# Nanobody variants against a rhodanese-like domain-containing protein

The target is a rhodanese-like domain-containing protein from Bacillales.

Target sequence: MATLYILFTMALMWTIYQVWPVRYLSCLKMNLRDSINKLPPSIKFLDVRDVTEFDRTHIPDSINISLGRLPFLWHKELSPGDEVMILADSCFKSRKAARILQRKGFRKLYTVHGPVLDHL

Starting nanobody, numbered sequentially along the chain: QVQLVESGGGLVQAGGSLKVSCAASGRDFGLMAFAWFRQAPGKEREFVSGIRRRGKTHYADSVKGRFTISRDNTKNTVSLQMDSLKPEDTAVYYCAAANPFTRSLTLPSEYDYWGQGTQVTVSS

Predicted starting complex, target first:
Amino acid sequence: MATLYILFTMALMWTIYQVWPVRYLSCLKMNLRDSINKLPPSIKFLDVRDVTEFDRTHIPDSINISLGRLPFLWHKELSPGDEVMILADSCFKSRKAARILQRKGFRKLYTVHGPVLDHL
Amino acid sequence: QVQLVESGGGLVQAGGSLKVSCAASGRDFGLMAFAWFRQAPGKEREFVSGIRRRGKTHYADSVKGRFTISRDNTKNTVSLQMDSLKPEDTAVYYCAAANPFTRSLTLPSEYDYWGQGTQVTVSS
């Protein structure tokens, strides 16, 4: 009985963590191509798709760091003071990337509705 | 919106150097890609050099190794340092700006904003 309660509690906490809103992530309702002038001028575009999908098509001058490598390689292209637009193929991946960067001290994070391909 | 003003043109002897600058007004400078184009009398406007918002540069083959494009996001300027100038470099030099989604830097039709141009003359 106690073992089953512990496993249930751990699964519940893990589920809550996965869906919890990211405090410093703003989700923007815009077509990125049409509304680029509404963004901060120094914004960096971070594409967290794998390199194969990135190489197929992407926003020019964007940074590609796959989601799995982001915790380890973010510092090569990003600094915590940066304003970052996160581009992903799903909202789940956008939130996960934002959570990674937030833990590294990022406070100015953005994403847009829908997969990145809808904005290319 | 971006307004572009070129300066620094003039007369220089072959083998000399000249720096042309493009002052951009408006808050959109940091979002834009910039390029220099030139047009000699009786010729089509041609790509010289371009620079993307993160600093990646592109050069026409005719100017590689002699010209250097740069941008200063704090002063909102784009500069073209022209070294080892030749008489065939004589032209009106135009600064142009495009949004970051522009895939080709070499096509004039991709640029939304243009300056008035500055004359560069290279004498023999």

All structures and binding outcomes described here are computed predictions rather than measurements.

## R27->Y/D28->R/R52->G/R53->G

Combining R27->Y/D28->R in CDR1 with R52->G/R53->G in CDR2 is predicted to impair binding severely. In the starting design, binder R27 and D28 only graze the target, whereas R52 rests against target P60 and D61, and R53 hydrogen-bonds to the backbone of target P41 and I43. The variant cannot be placed reliably, plausibly because glycine has no side chain to replace either CDR2 arginine. The starting design is retained.

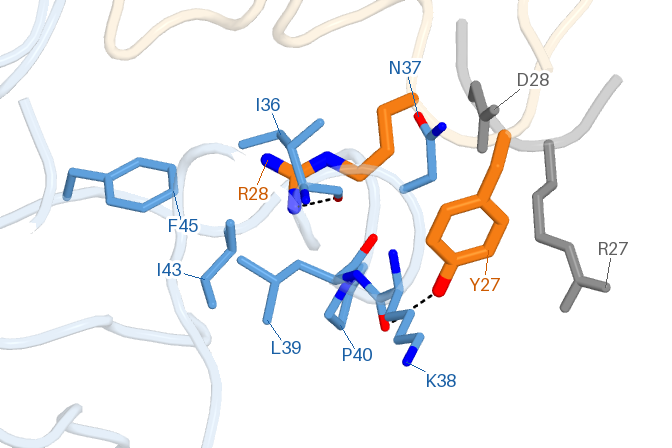
Binder changes D28->R/R27->Y near target I36 to P40, with old side chains in gray, new ones in orange and target residues in blue. Here and below, any dashes link polar atoms that lie close in one sampled model; the text counts only contacts that most of the models share.

## L31->F/P100->I

With L31->F in CDR1 and P100->I in CDR3, predicted affinity increases. Binder L31 lies against target P41 alone, while F31 also reaches I36, N37, L39, P40, I43 and F45. Binder I100 keeps the proline's contact with target I36 and adds F45, I59 and D61. The larger nonpolar side chains appear to cover this mostly hydrophobic patch more fully, though their contributions cannot be separated. Both are carried forward.

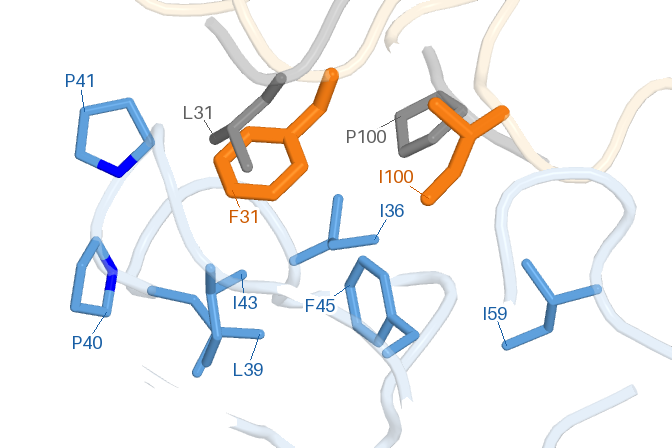
Binder changes L31->F/P100->I with target I36, L39, P41, I43, F45 and I59.

## D28->T/H58->E/R103->Q/Y111->L

The D28->T/H58->E/R103->Q/Y111->L variant outperforms the best design so far in silico. In CDR3, R103 only skims the target, but Q103 hydrogen-bonds to the backbone of target H58 and sits against P60. Binder position 28 gives up a hydrogen bond to target N37, and binder positions 58 and 111 make no lasting contact before or after. A better fit of the shorter, neutral glutamine is one possible explanation, but no variant isolates it. All four changes are kept.

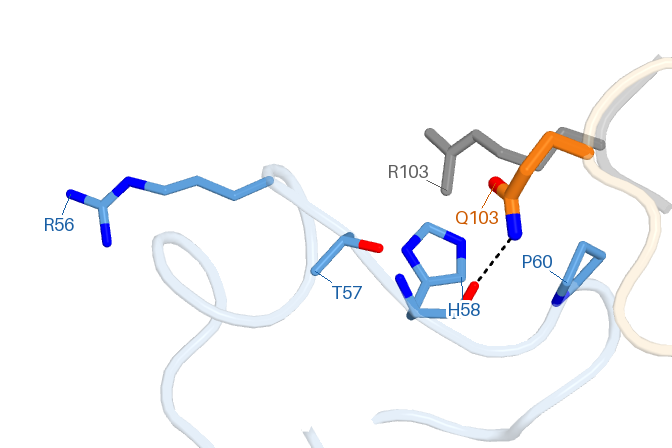
Binder change R103->Q beside target R56, T57, H58 and P60.

## F31->Y/R53->W

Predicted affinity decreases sharply with F31->Y/R53->W. Binder Y31 hydrogen-bonds to the backbone of target L39 and P40 but loses the phenylalanine's contacts with I43 and F45, as though its hydroxyl draws the ring away from the nonpolar surface. Binder W53 still meets target F45, without any of the arginine's hydrogen bonds. Either loss could contribute, and the pair is discarded.

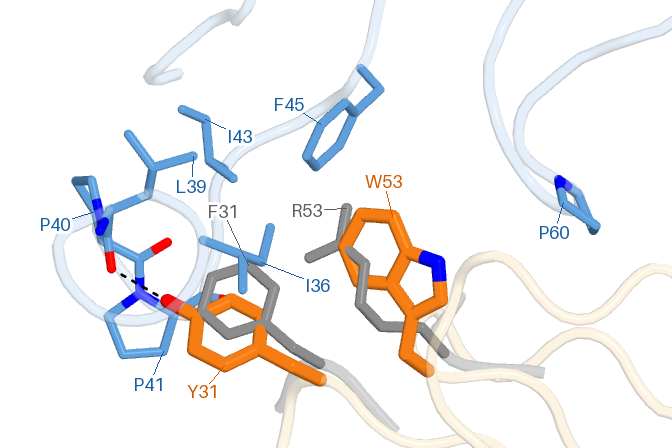
Binder changes F31->Y/R53->W among target L39, P40, P41, I43 and F45.

## R52->V

On its own, R52->V in CDR2 is predicted to be very harmful. The arginine lies along target P60 and D61, while the short, branched valine holds no stable contact, probably for lack of reach. Neighboring binder R53 gains a salt bridge to target D61, which evidently does not compensate.

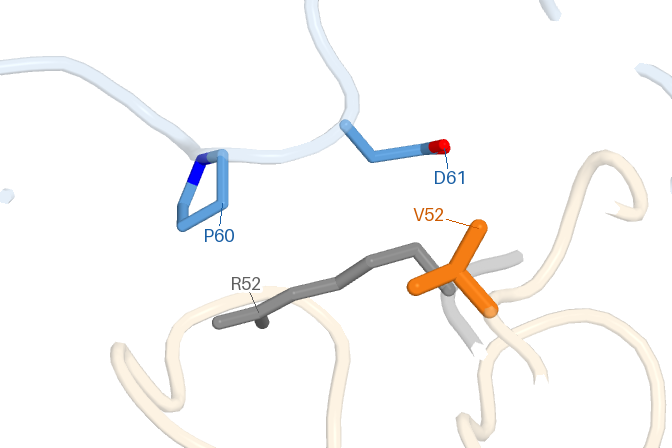
Binder change R52->V next to target P60 and D61.

## R52->K

The R52->K variant underperforms the best design so far by a wide margin in silico. Lysine preserves the positive charge, yet it too loses contact with target P60 and D61. Together with the valine result, this suggests that the site depends on arginine's length and flat guanidinium group, and that charge alone is insufficient. Binder R52 stays.

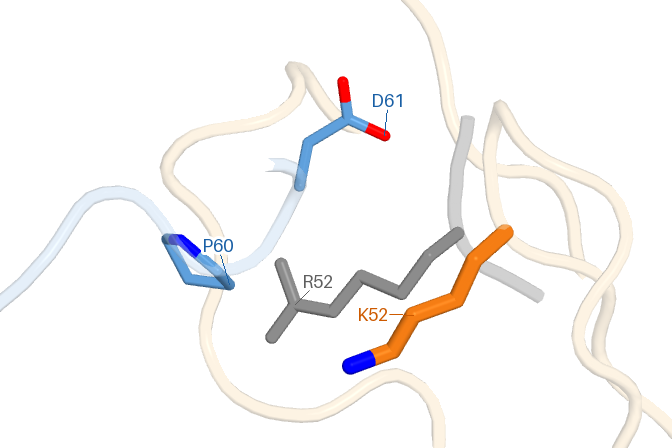
Binder change R52->K next to target P60 and D61.

## G30->D/F31->L/R53->M/F101->I

Introducing G30->D/F31->L/R53->M/F101->I is predicted to impair binding greatly. Binder D30 settles against target P41, but L31 lacks the aromatic ring's contacts with target I36, P40, I43 and F45. Binder M53 cannot donate side-chain hydrogen bonds to the target backbone, and I101 in CDR3 no longer reaches target I59. With losses in all three loops, no single change can be blamed, and none is kept.

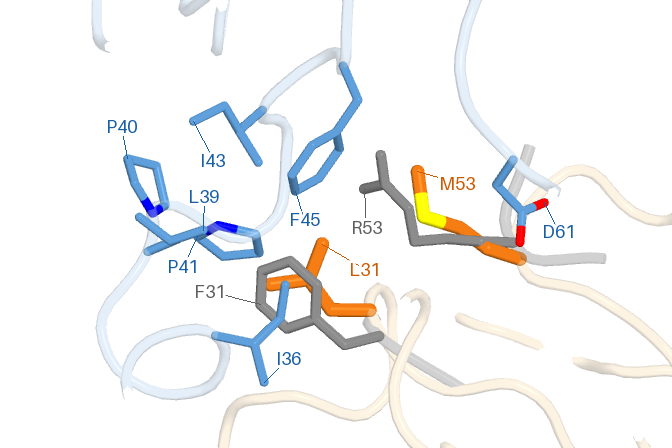
Binder changes F31->L/R53->M with target I36, L39, P41, I43, F45 and D61.

## R53->Y/I100->V/F101->Y/T102->W

For R53->Y/I100->V/F101->Y/T102->W, predicted affinity decreases steeply. The changes remove binder R53, shorten the side chain that meets target F45 and I59, add a hydroxyl to the ring lying on target L32, R33 and I59, and add bulk near target P60. No dependable bound arrangement emerges, so the cause remains unresolved and the variant is set aside.

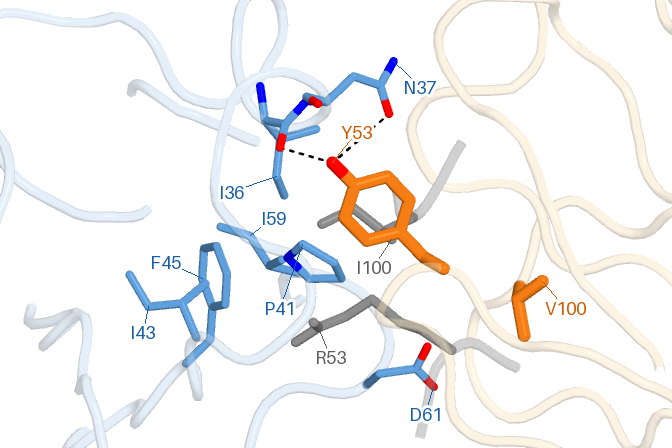
Binder changes R53->Y/I100->V near target I36, P41, I43, F45, I59 and D61.

## R53->V

The single change R53->V is predicted to be harmful, though less so than the replacements of binder R52. Valine keeps the main-chain hydrogen bond to target D61 and rests against that residue, but the bonds to the backbone of target P41 and I43 disappear, as does the contact with F45. Arginine probably suits the site because its long side chain can donate hydrogen bonds to backbone carbonyls, and it is retained.

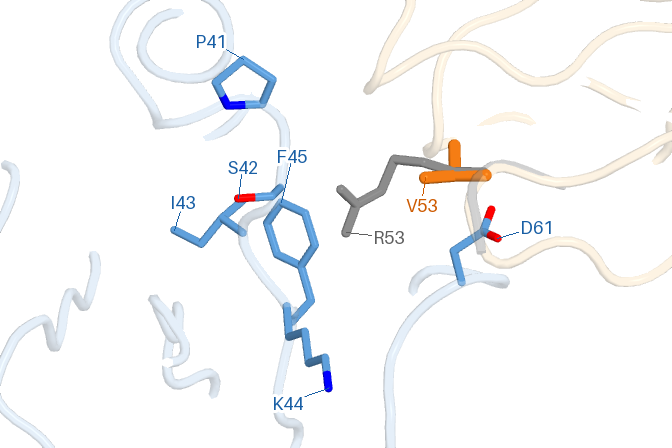
Binder change R53->V alongside target P41 to F45 and D61.

## F31->W/R53->E/N99->I/F101->D

In silico, F31->W/R53->E/N99->I/F101->D heavily underperforms the best design so far. No reliable complex is obtained, so any explanation rests on the earlier contacts. Glutamate at binder position 53 could not replace arginine as a hydrogen-bond donor and might be repelled by target D61, while aspartate at 101 would put a charge beside nonpolar target L32 and I59. The changes are dropped.

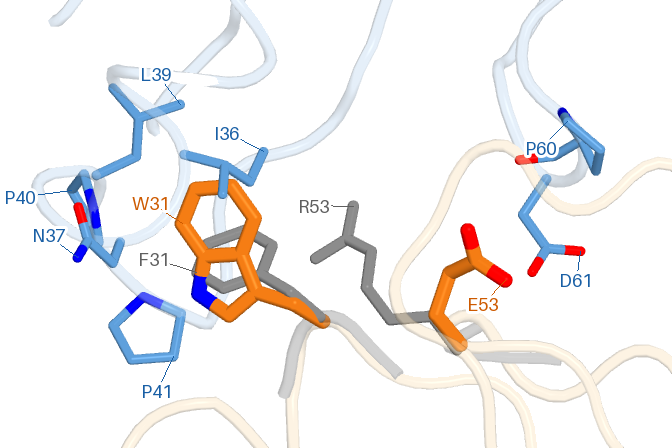
Binder changes F31->W/R53->E, with the variant laid onto the earlier design's pose, near target I36, L39, P41, P60 and D61.

## G30->A

In CDR1, G30->A is predicted to improve binding. Glycine only brushes target P41, whereas alanine's methyl group sits against the proline ring. Elsewhere, binder I100 gains contact with target I36, and binder R53 loses contact with target F45. The added nonpolar contact may account for the gain, perhaps helped by a less flexible loop. This variant becomes the best design so far.

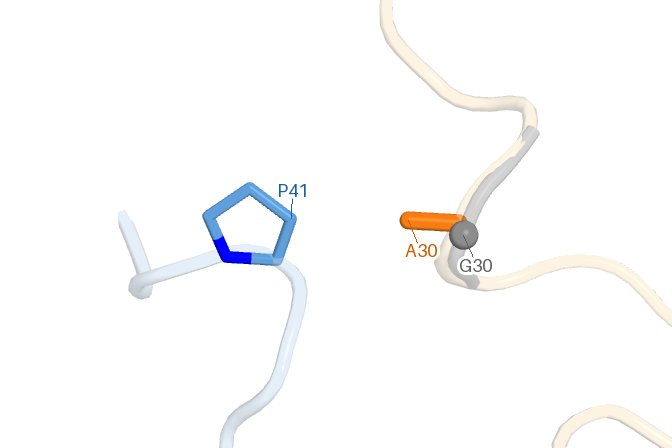
Binder change G30->A beside target P41.

## F101->N

Predicted affinity decreases greatly when F101->N is made alone. The phenylalanine lies across target L32, R33 and I36 in a helix and I59 in a loop, while the small, polar asparagine makes only glancing contacts. Binder F31 also loses target F45, and binder I100 loses target I36. The ring therefore seems both to cover hydrophobic surface and to steady the surrounding interface, and it stays.

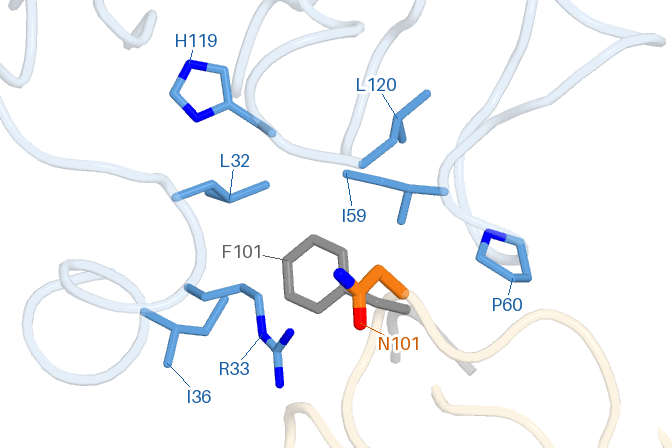
Binder change F101->N among target L32, R33, I36, I59, P60, H119 and L120.

## K56->S

The CDR2 change K56->S is predicted to be harmless, leaving binding about the same. The lysine has no persistent target contact and the serine only grazes target D61, consistent with a peripheral position. Binder R53 loses its main-chain hydrogen bond to target D61 at no evident cost. With no clear gain, the design keeps K56.

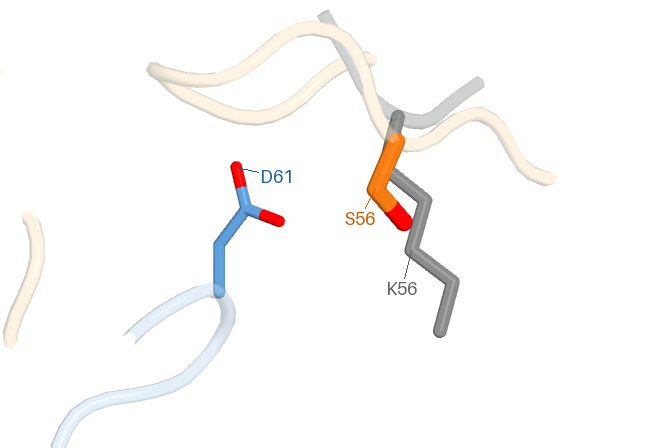
Binder change K56->S near target D61.

## R52->I/F101->S

Together, R52->I/F101->S are predicted to impair binding severely. They remove the arginine that lies on target P60 and D61 and the ring that covers target L32, R33, I36 and I59, and the variant has no trustworthy placement. The result agrees with the single changes at both binder positions, and neither change is adopted.

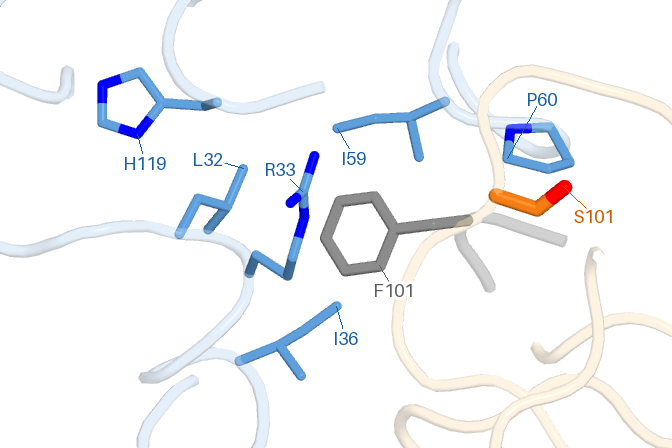
Binder change F101->S with target L32, R33, I36, I59, P60 and H119.

## R54->Y

The R54->Y variant underperforms the best design so far in silico. Binder R54, in CDR2, forms a salt bridge with target E77 and lies against D61 and I63, although it is close to the like-charged target K44. Tyrosine contacts target K44 and D61 and hydrogen-bonds to the backbone of I43, but gives up E77, I63 and a main-chain bond to D61. Those interactions apparently outweigh any repulsion, so the arginine remains.

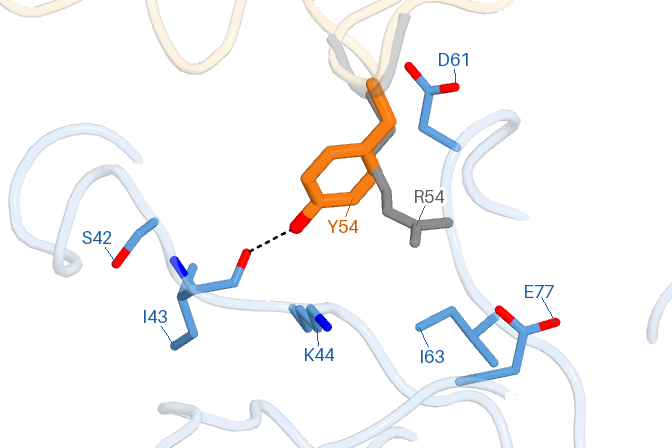
Binder change R54->Y among target I43, K44, D61, I63 and E77.

## T28->D/F29->I/F31->L/R54->K

The combination T28->D/F29->I/F31->L/R54->K is predicted to be very harmful. Binder L31 keeps target I36 and P41 but loses L39, I43 and F45. Binder K54 touches only target D61 and, despite its charge, forms no salt bridge with E77. Binder D28 gains contact with target N37, and position 29 has no stable contact either way. The losses at 31 and 54 are plausible causes, and the variant is rejected.

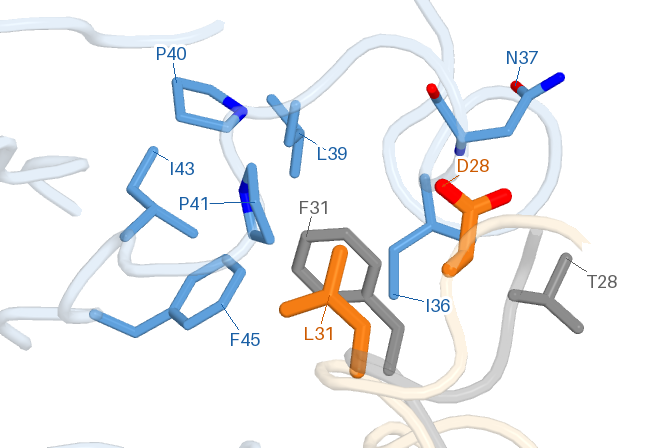
Binder changes F31->L/T28->D near target I36, N37, L39, P41, I43 and F45.

## F31->W/F101->L

With F31->W/F101->L, predicted affinity decreases sharply. Binder W31 spreads onto target N37 and P40 but leaves F45, while binder L101 loses target I36. In addition, binder I100 parts from target I59, and binder R52 from target D61. Both new side chains are hydrophobic, which suggests that shape also matters at one or both sites. Neither is carried forward.

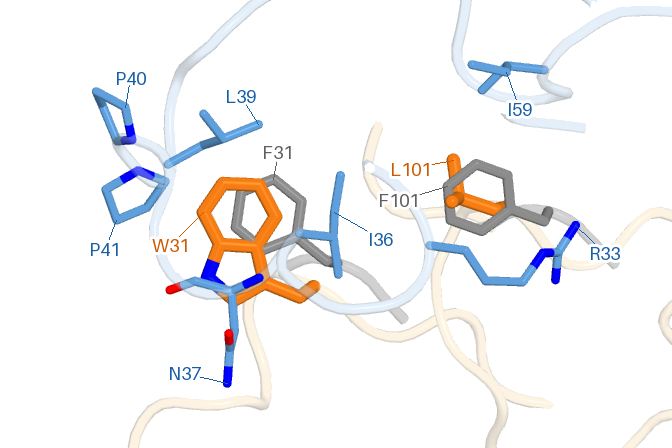
Binder changes F31->W/F101->L with target R33, I36, N37, P40, P41 and I59.

## R53->K/I100->F

The R53->K/I100->F variant greatly underperforms the best design so far in silico. Binder K53 keeps the hydrogen bond to the backbone of target I43 but not that to P41. Binder F100 meets the same target residues as the isoleucine, while binder F31 loses target F45, possibly through crowding. These modest differences do not fully explain so large a drop, and the pair is not kept.

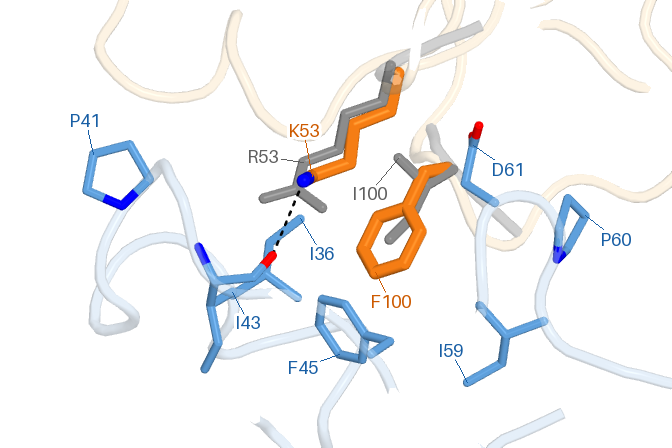
Binder changes R53->K/I100->F among target I36, P41, I43, F45, I59 and D61.

## D28->T/G30->A/L31->F/H58->E/P100->I/R103->Q/Y111->L

The best design overall carries these seven changes. It far outperforms the starting nanobody in silico, and its interface is predicted with confidence.

Final sequence: QVQLVESGGGLVQAGGSLKVSCAASGRTFAFMAFAWFRQAPGKEREFVSGIRRRGKTEYADSVKGRFTISRDNTKNTVSLQMDSLKPEDTAVYYCAAANIFTQSLTLPSELDYWGQGTQVTVSS

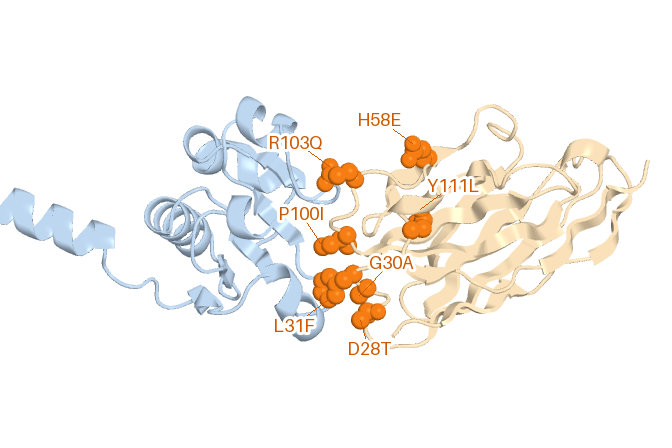
The whole final complex, with the target in pale blue, the binder in pale orange and side chains that differ from the start as orange spheres.

## What the target wants from a binder

The predictions favor closely fitted nonpolar side chains in CDR1 and CDR3. Binder F31 covers target I36, L39, P41, I43 and F45, binder I100 meets target I36, F45 and I59, and binder F101 spans target L32, R33, I36 and I59. The small methyl group of binder A30 adds contact with target P41. Single changes support A30 and F101, whereas the evidence for F31 and I100 comes only from combinations.

In CDR2, the predictions favor three arginines: R52 lying along target P60 and D61, R53 hydrogen-bonding to the backbone of target P41 and I43, and R54 pairing with target E77. In CDR3, Q103 offers a neutral partner for the backbone of target H58, although its separate contribution is unknown. Peripheral binder position 56 tolerates serine.

The predictions argue against replacing binder R52, even with lysine, against giving up the side-chain interactions of R53 or R54, and against small polar residues at 101. Every variant that exchanges binder F31 for leucine, tyrosine or tryptophan also fares far worse in silico, though always alongside other changes, so similar chemistry should not be assumed to give a similar fit.